Target, archaemetzincin: MSIILVPIGKVDPVEMQALQASLATAFSGDVVPKKKIPLPATARNTARDQYDAEVVLEYLSLSGEIGGCDRVLGVTDVDLYLPGMNFVFGLAGRRNAVISLYRLRQSFYGLPEDVGVFRRRATVEAVHELGHTFGLAHCDDPRCVMRFSNTISETDVKGPAFCPVCRPRVRAGEATGR

Starting minibinder: QRRRSLRLWASVPLDLADGSPVLMQDFELLARVDDVLVARDPDGRYFYVHADGRIEEVEEEAARALMQ

Backbone model:
Amino acid sequence: MSIILVPIGKVDPVEMQALQASLATAFSGDVVPKKKIPLPATARNTARDQYDAEVVLEYLSLSGEIGGCDRVLGVTDVDLYLPGMNFVFGLAGRRNAVISLYRLRQSFYGLPEDVGVFRRRATVEAVHELGHTFGLAHCDDPRCVMRFSNTISETDVKGPAFCPVCRPRVRAGEATGR
Amino acid sequence: QRRRSLRLWASVPLDLADGSPVLMQDFELLARVDDVLVARDPDGRYFYVHADGRIEEVEEEAARALMQ
Repeated sequence: MSIILVPIGKVDPVEMQALQASLATAFSGDVVPKKKIPLPATARNTARDQYDAEVVLEYLSLSGEIGGCDRVLGVTDVDLYLPGMNFVFGLAGRRNAVISLYRLRQSFYGLPEDVGVFRRRATVEAVHELGHTFGLAHCDDPRCVMRFSNTISETDVKGPAFCPVCRPRVRAGEATGR
Repeated sequence: QRRRSLRLWASVPLDLADGSPVLMQDFELLARVDDVLVARDPDGRYFYVHADGRIEEVEEEAARALMQ
């Protein structure tokens, strides 16, 4: 099983490399970077200055070559939304997920930039969305990456690790390729 | 009438009036029926998310009937 890591549109390659490294720590499989794909024009909502996350996820699903056991994580630095919602941090499907880095920076919230906090948030969000591709729902353990977060601060607290209940379920999914 | 079964999870915000950091809540997105998104929250409650921004809590039976 491999995790295929795909930049969608312009994403800082240093940040992509950092995310690749942290995902390799979180999962037993290889993390394989692929070349960038363009943001689909059909996803753009010009009035909102945002991209429809479902359209982006579908485009990602159609754009790559995927092995039977692989998972795909798309990473974008544009703002994502769904109709009826102001924005989303990410969207996860059966074998594919997408996350946005756009709102993970401290400077977005008017605070001094902190690359360490930014990268931790990106790792937490990526591992969370990939957890959904392994069939995990939510977890009540406050330190589990699958705990839903009520704030960005709670994302910082829970961290990128699966709890002892969720970890074996991910390992089983990696072995079976579901 | 168009129905698409989904198995999607969205990390979505909750708005806070006092300017606090944005809250996140996972929604399981079950289906899209025409322009309505059928979702379920972590507490097992069912919702219709309308394209105009209206979110309507519905009974499980109604949601299942719409999806079928």

Every structure and binding effect described here is a computer prediction, not a measurement.

## Step 1

Problem: How does V12E+L23M, in the binder's second strand and a loop, affect binding?

Solution: Computed binding goes down. Neither the start nor the variant docks reliably, so contacts cannot explain why.

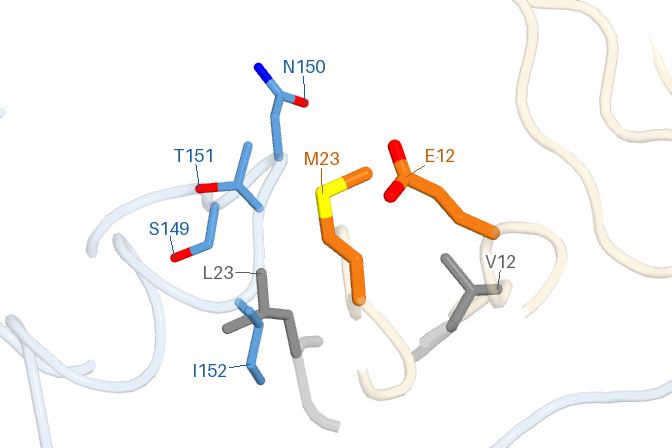
V12E+L23M near target Ser149 to Ile152, in an overlay with old side chains gray, new ones orange and target residues blue. These views use one predicted model apiece and draw its polar contacts as dashes; a bond that most other predictions lack is treated as absent in the text.

## Step 2

Problem: What about S11P+L23S, in the same strand and loop?

Solution: The pair ranks worse, and the binder's placement stays uncertain. Proline lacks the backbone NH used in strand pairing, a possible drawback.

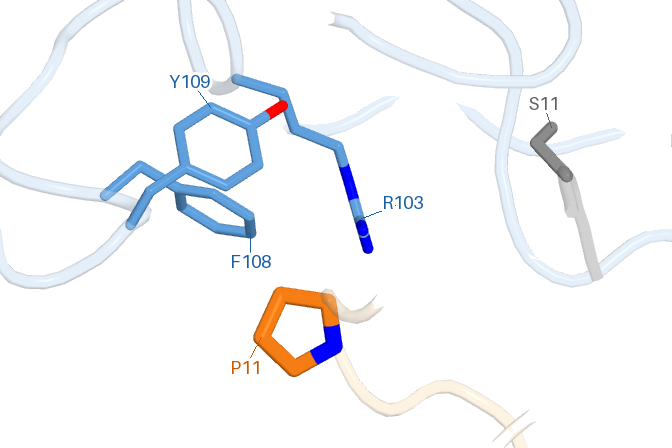
S11P overlaid near target Arg103, Phe108 and Tyr109.

## Step 3

Problem: What does A10L, a larger side chain in the second strand, do?

Solution: It is computed to be unfavorable. With no dependable docking, the cause remains unclear.

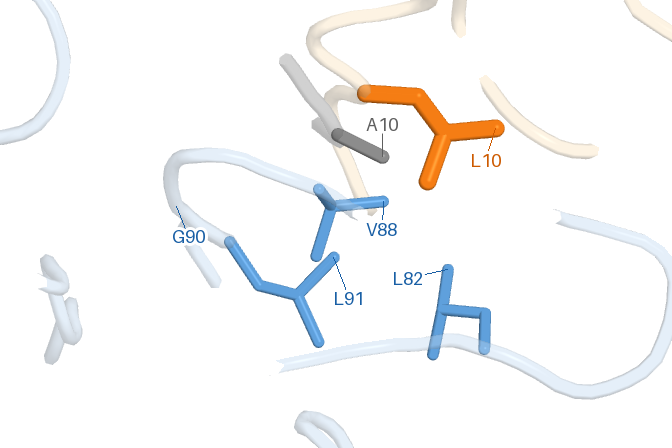
A10L near target Leu82, Val88, Gly90 and Leu91.

## Step 4

Problem: How does the loop mutation L23T fare alone?

Solution: Computed binding goes up, and L23T is kept. The binder now docks convincingly, with Thr23 resting against target Asn150 and hydrogen bonding to its backbone. Threonine's hydroxyl may supply an anchor that leucine cannot. Serine has one too, but was tried only alongside S11P.

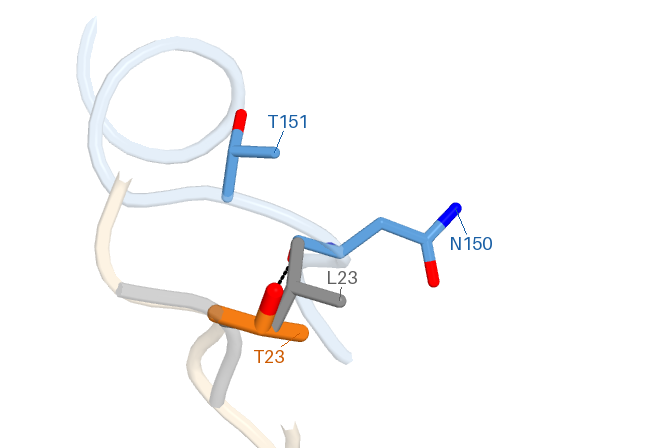
L23T near target Asn150 and Thr151.

## Step 5

Problem: What follows from R7T+L16H, at either end of the second strand?

Solution: The variant ranks far worse than the best design so far, and its docking becomes unreliable. Binder Arg7 only grazed target Ala92 and Gly93, and Leu16 had no lasting contact, so the interface offers little explanation.

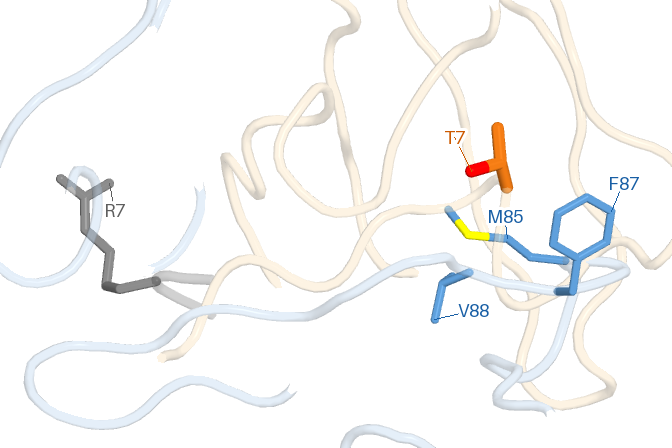
R7T overlaid near target Met85, Phe87 and Val88.

## Step 6

Problem: How does Q25S+A51D, in the fourth strand and a loop, compare?

Solution: It ranks better and is carried forward. Binder Ser25 brushes target Phe148 and Ser149 as glutamine did, while Asp51 adds a faint contact with target Pro83 to that with Gly84. Binder Phe27 newly settles against target Met85. This hydrophobic contact may help, but neither mutation can be credited alone.

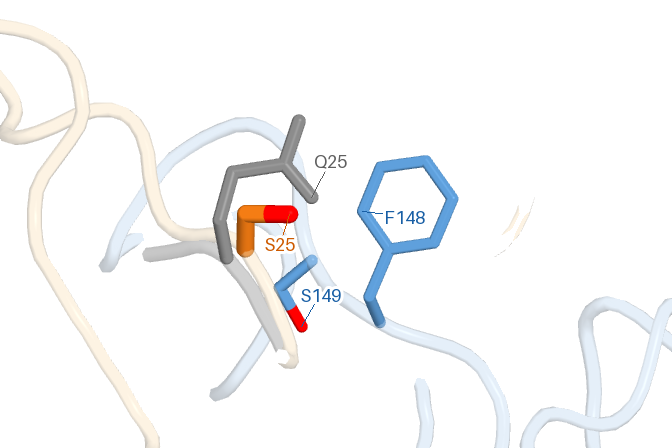
Q25S near target Phe148 and Ser149.

## Step 7

Problem: What happens when L8M+L16N replaces two second-strand leucines?

Solution: Computed binding drops sharply, and the binder loses its defined placement. Its Leu8 lay against target Glu54 and Leu91, and Leu16 by now against Phe87. Polar asparagine may suit that aromatic ring poorly, though the two effects are not separated.

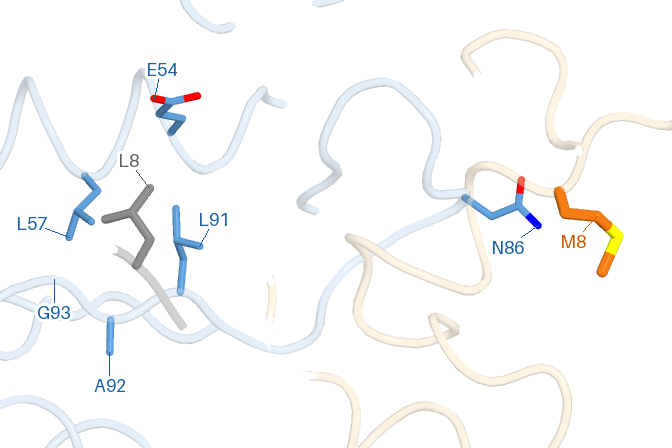
L8M overlaid near target Glu54, Leu57 and Leu91.

## Step 8

Problem: What is the effect of V12A+R32K, in the second and fourth strands?

Solution: The pair is computed to be favorable, and both stay. Binder Ala12 keeps valine's contact with target Val88 but loses Met85, as does binder Phe27. Lys32 still skims target Pro83, but no longer Glu54. Contacts do not explain the gain, though a smaller residue 12 might let the strand sit closer.

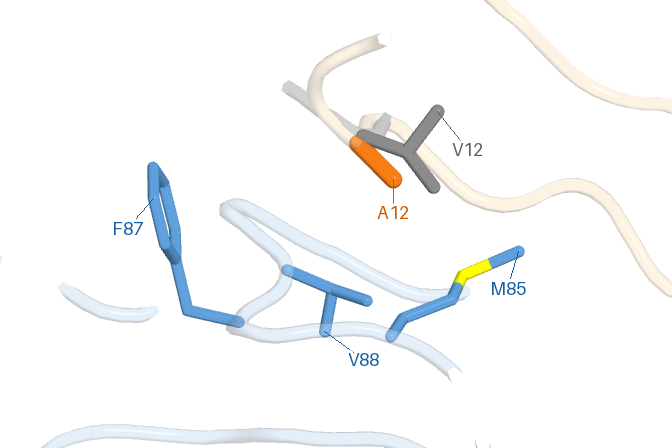
V12A near target Met85, Phe87 and Val88.

## Step 9

Problem: How does the binder respond to P13K+P21Q, in its second and third strands?

Solution: It ranks much worse and no longer docks clearly. Binder Pro13 rested on target Phe87, while Pro21 had no persistent partner. Later steps replace both prolines, so the incoming side chains seem the likelier cause.

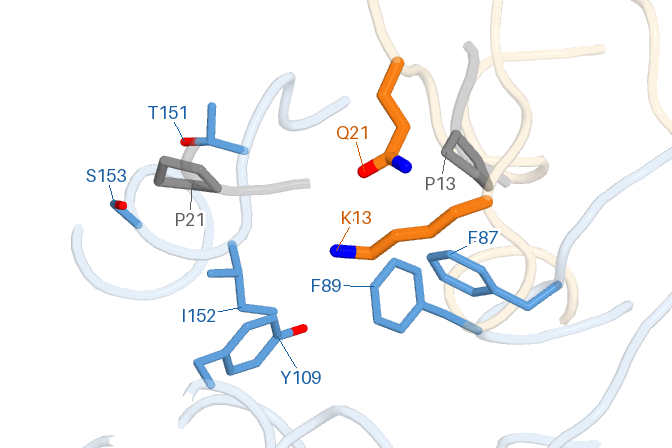
P13K+P21Q overlaid near target Phe87, Phe89, Tyr109 and Thr151.

## Step 10

Problem: What does P13N do by itself?

Solution: Computed binding rises, giving a new best design so far. Binder Asn13 retains the contact with target Phe87, pairs its backbone with Asn86 and Phe87, and also touches and hydrogen bonds to Asn86. Binder Asp26 loses its close fit against target His128. A freed backbone NH and a short polar side chain probably extend the pairing with the target's strand.

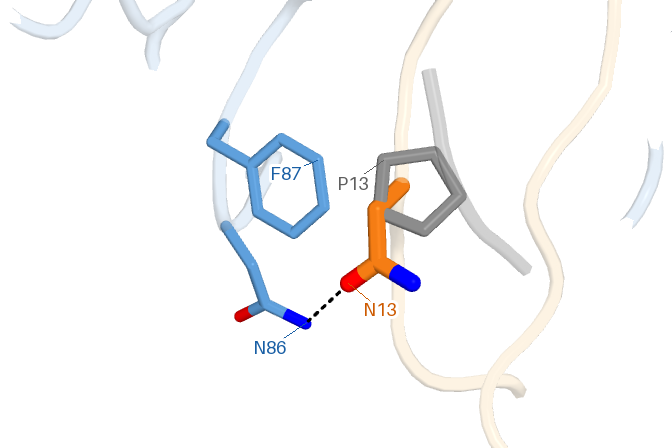
P13N near target Asn86 and Phe87.

## Step 11

Problem: How do the conservative swaps R4K+L8M, in the first two strands, rank?

Solution: They rank worse. Binder Arg4 formed a salt bridge with Glu54 on a target helix, which Lys4 hardly reaches. Met8 keeps leucine's contacts and adds target Ala92. The lost bridge is a plausible cause, although both variants containing Met8 fall behind.

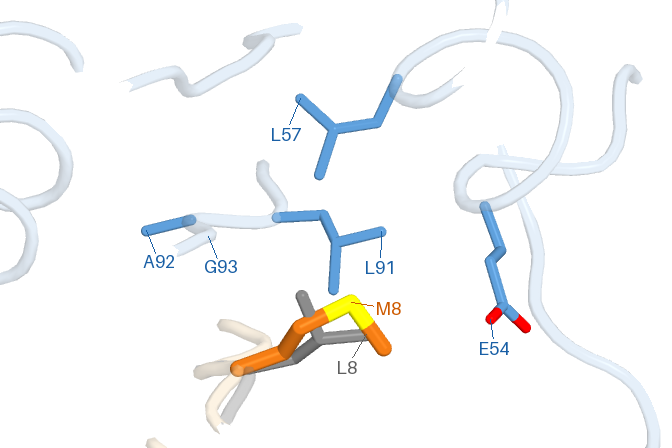
L8M near target Glu54, Leu91 and Ala92.

## Step 12

Problem: What comes of enlarging two strand residues with A12V+D26E?

Solution: The result is computed to be strongly unfavorable. Binder Val12 touches target Met85 and Val88, as Ala12 now does. Glu26 preserves aspartate's hydrogen bonds to target His128 and His132 and leans against both. However, binder Asn13 loses a hydrogen bond to target Asn86, and Asp51 loses its hold on Pro83. The extra bulk may shift the binder.

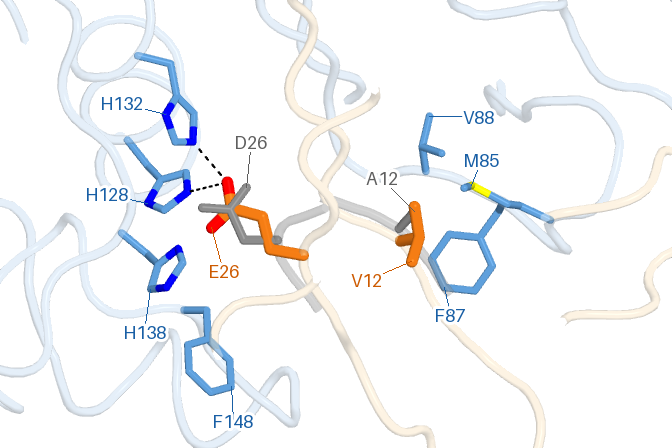
A12V+D26E near target Met85, Val88, His128 and His132.

## Step 13

Problem: What does S11A+D15N do in the second strand?

Solution: Computed binding falls steeply, leaving the docking uncertain. Binder Ser11 paired its backbone with target Phe89 and Gly90 and hydrogen bonded to Glu125 and Glu129, while Asp15 bonded to target Asn86. Losing either the hydroxyl or the charge could be responsible.

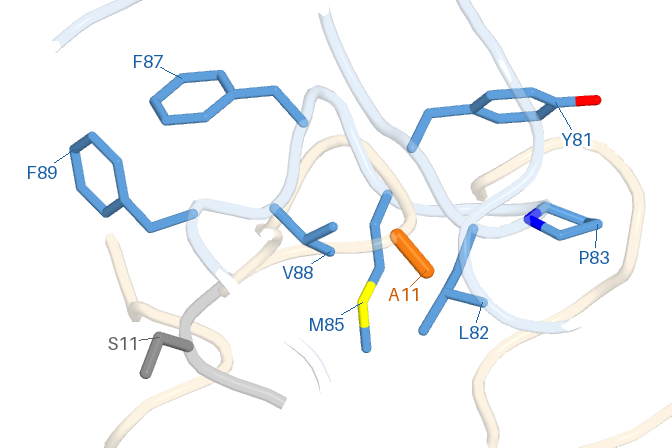
S11A overlaid near target Phe87, Val88 and Phe89.

## Step 14

Problem: And S11W, alone?

Solution: This ranks far worse, with no reliable binding geometry. Tryptophan removes the hydroxyl facing the target's glutamates, and its large ring probably cannot fit where the strands meet.

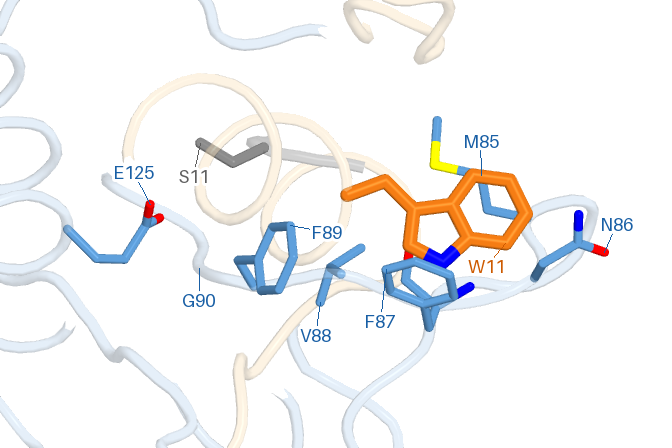
S11W overlaid near target Phe89, Gly90 and Glu125.

## Step 15

Problem: How does A12I+I55A, in the second and seventh strands, fare?

Solution: Computed binding goes down greatly, and the complex becomes ill-defined. Isoleucine may crowd target Met85 and Val88, where Ala12 fitted. Binder Ile55 only grazed target Gly84, but shortening it could disturb the binder's own fold.

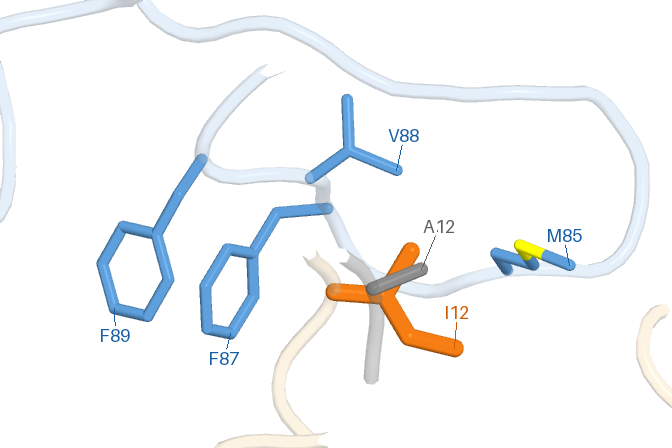
A12I near target Met85, Phe87, Val88 and Phe89.

## Step 16

Problem: What changes with S11T+P21E, in the second and third strands?

Solution: The design ranks better, and both mutations are retained. Binder Thr11 keeps serine's backbone pairing and bonds to the glutamates, and now nestles against target Phe89 and Glu125. Asp26 regains its fit against target His128, while Glu21, like proline, has no steady partner. Threonine's added methyl plausibly helps, though it is not tested alone.

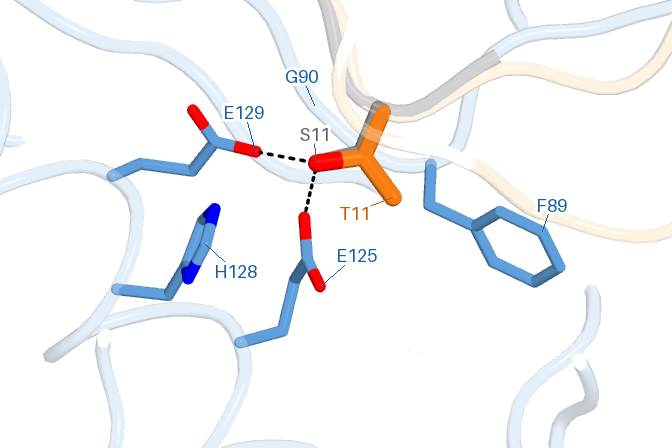
S11T near target Phe89, Gly90, Glu125 and Glu129.

## Step 17

Problem: What does the second-strand mutation D15T do?

Solution: It is computed to be highly unfavorable, and the docking loses definition. Binder Asp15 hydrogen bonded to target Asn86. Since the earlier Asn15 variant also fell far behind, the carboxylate itself may matter.

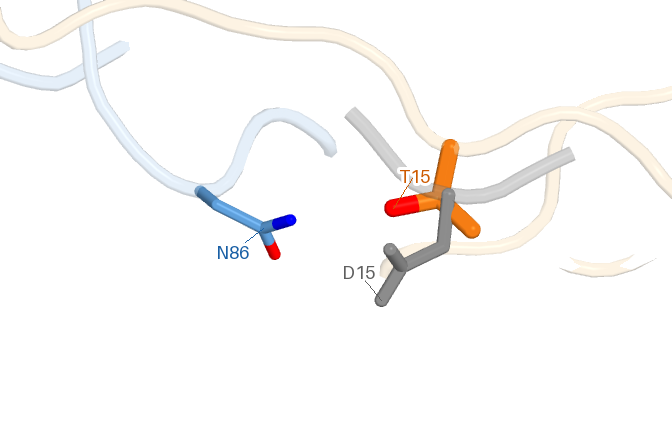
D15T overlaid near target Asn86.

## Step 18

Problem: How does D26S, in the fourth strand, compare?

Solution: Computed binding goes down. Binder Ser26 touches target His138 but gives up aspartate's hydrogen bonds to His128 and His132. Binder Asn13 gains contact with target Asn86, apparently too little to compensate. Serine is probably too short for the histidine pair.

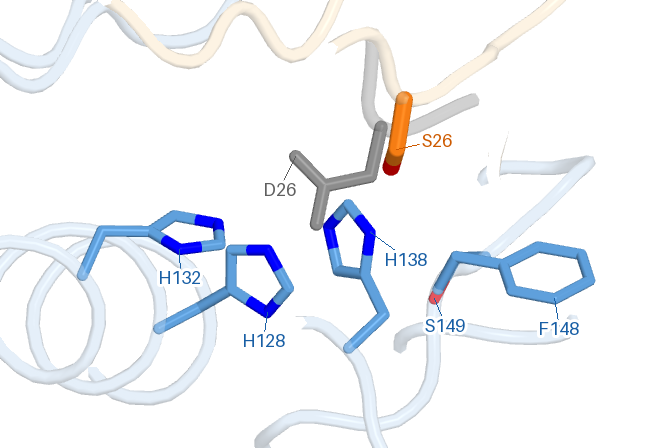
D26S near target His128, His132 and His138.

## What this target wants

The overall best design comes from step 16. It carries S11T+V12A+P13N+P21E+L23T+Q25S+R32K+A51D, ranks far better than the start and has a confidently predicted interface.

Final sequence: QRRRSLRLWATANLDLADGSEVTMSDFELLAKVDDVLVARDPDGRYFYVHDDGRIEEVEEEAARALMQ

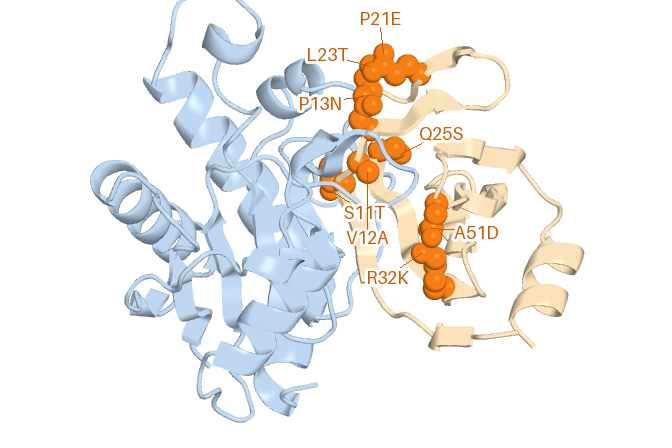
The final complex, with the target pale blue, the binder pale orange and mutated side chains as orange spheres.

The predictions favor a binder strand that pairs with the target's strand from Asn86 to Ala92, through the backbones of binder Trp9, Thr11 and Asn13. Position 11 suits a small hydroxyl-bearing residue facing target Glu125 and Glu129. Alanine appears to fit best at 12, while asparagine at 13 and aspartate at 15 engage target Asn86.

Around this strand, the favored design uses Arg4 to bridge to target Glu54, Thr23 to bond to the Asn150 backbone, and Asp26 to reach His128 and His132. Nonpolar residues complete the interface: binder Leu8 on target Leu91, Trp9 on His132 and Ala137, Leu14 and Phe27 on Met85, Met24 on Phe89 and Ser149 to Thr151, and Pro42 on His138 and Phe148.

The predictions argue against tryptophan at 11, threonine at 15 and serine at 26. Paired mutations suggest, less firmly, avoiding bulk at 12, glutamate at 26 and lysine at 4 or 13.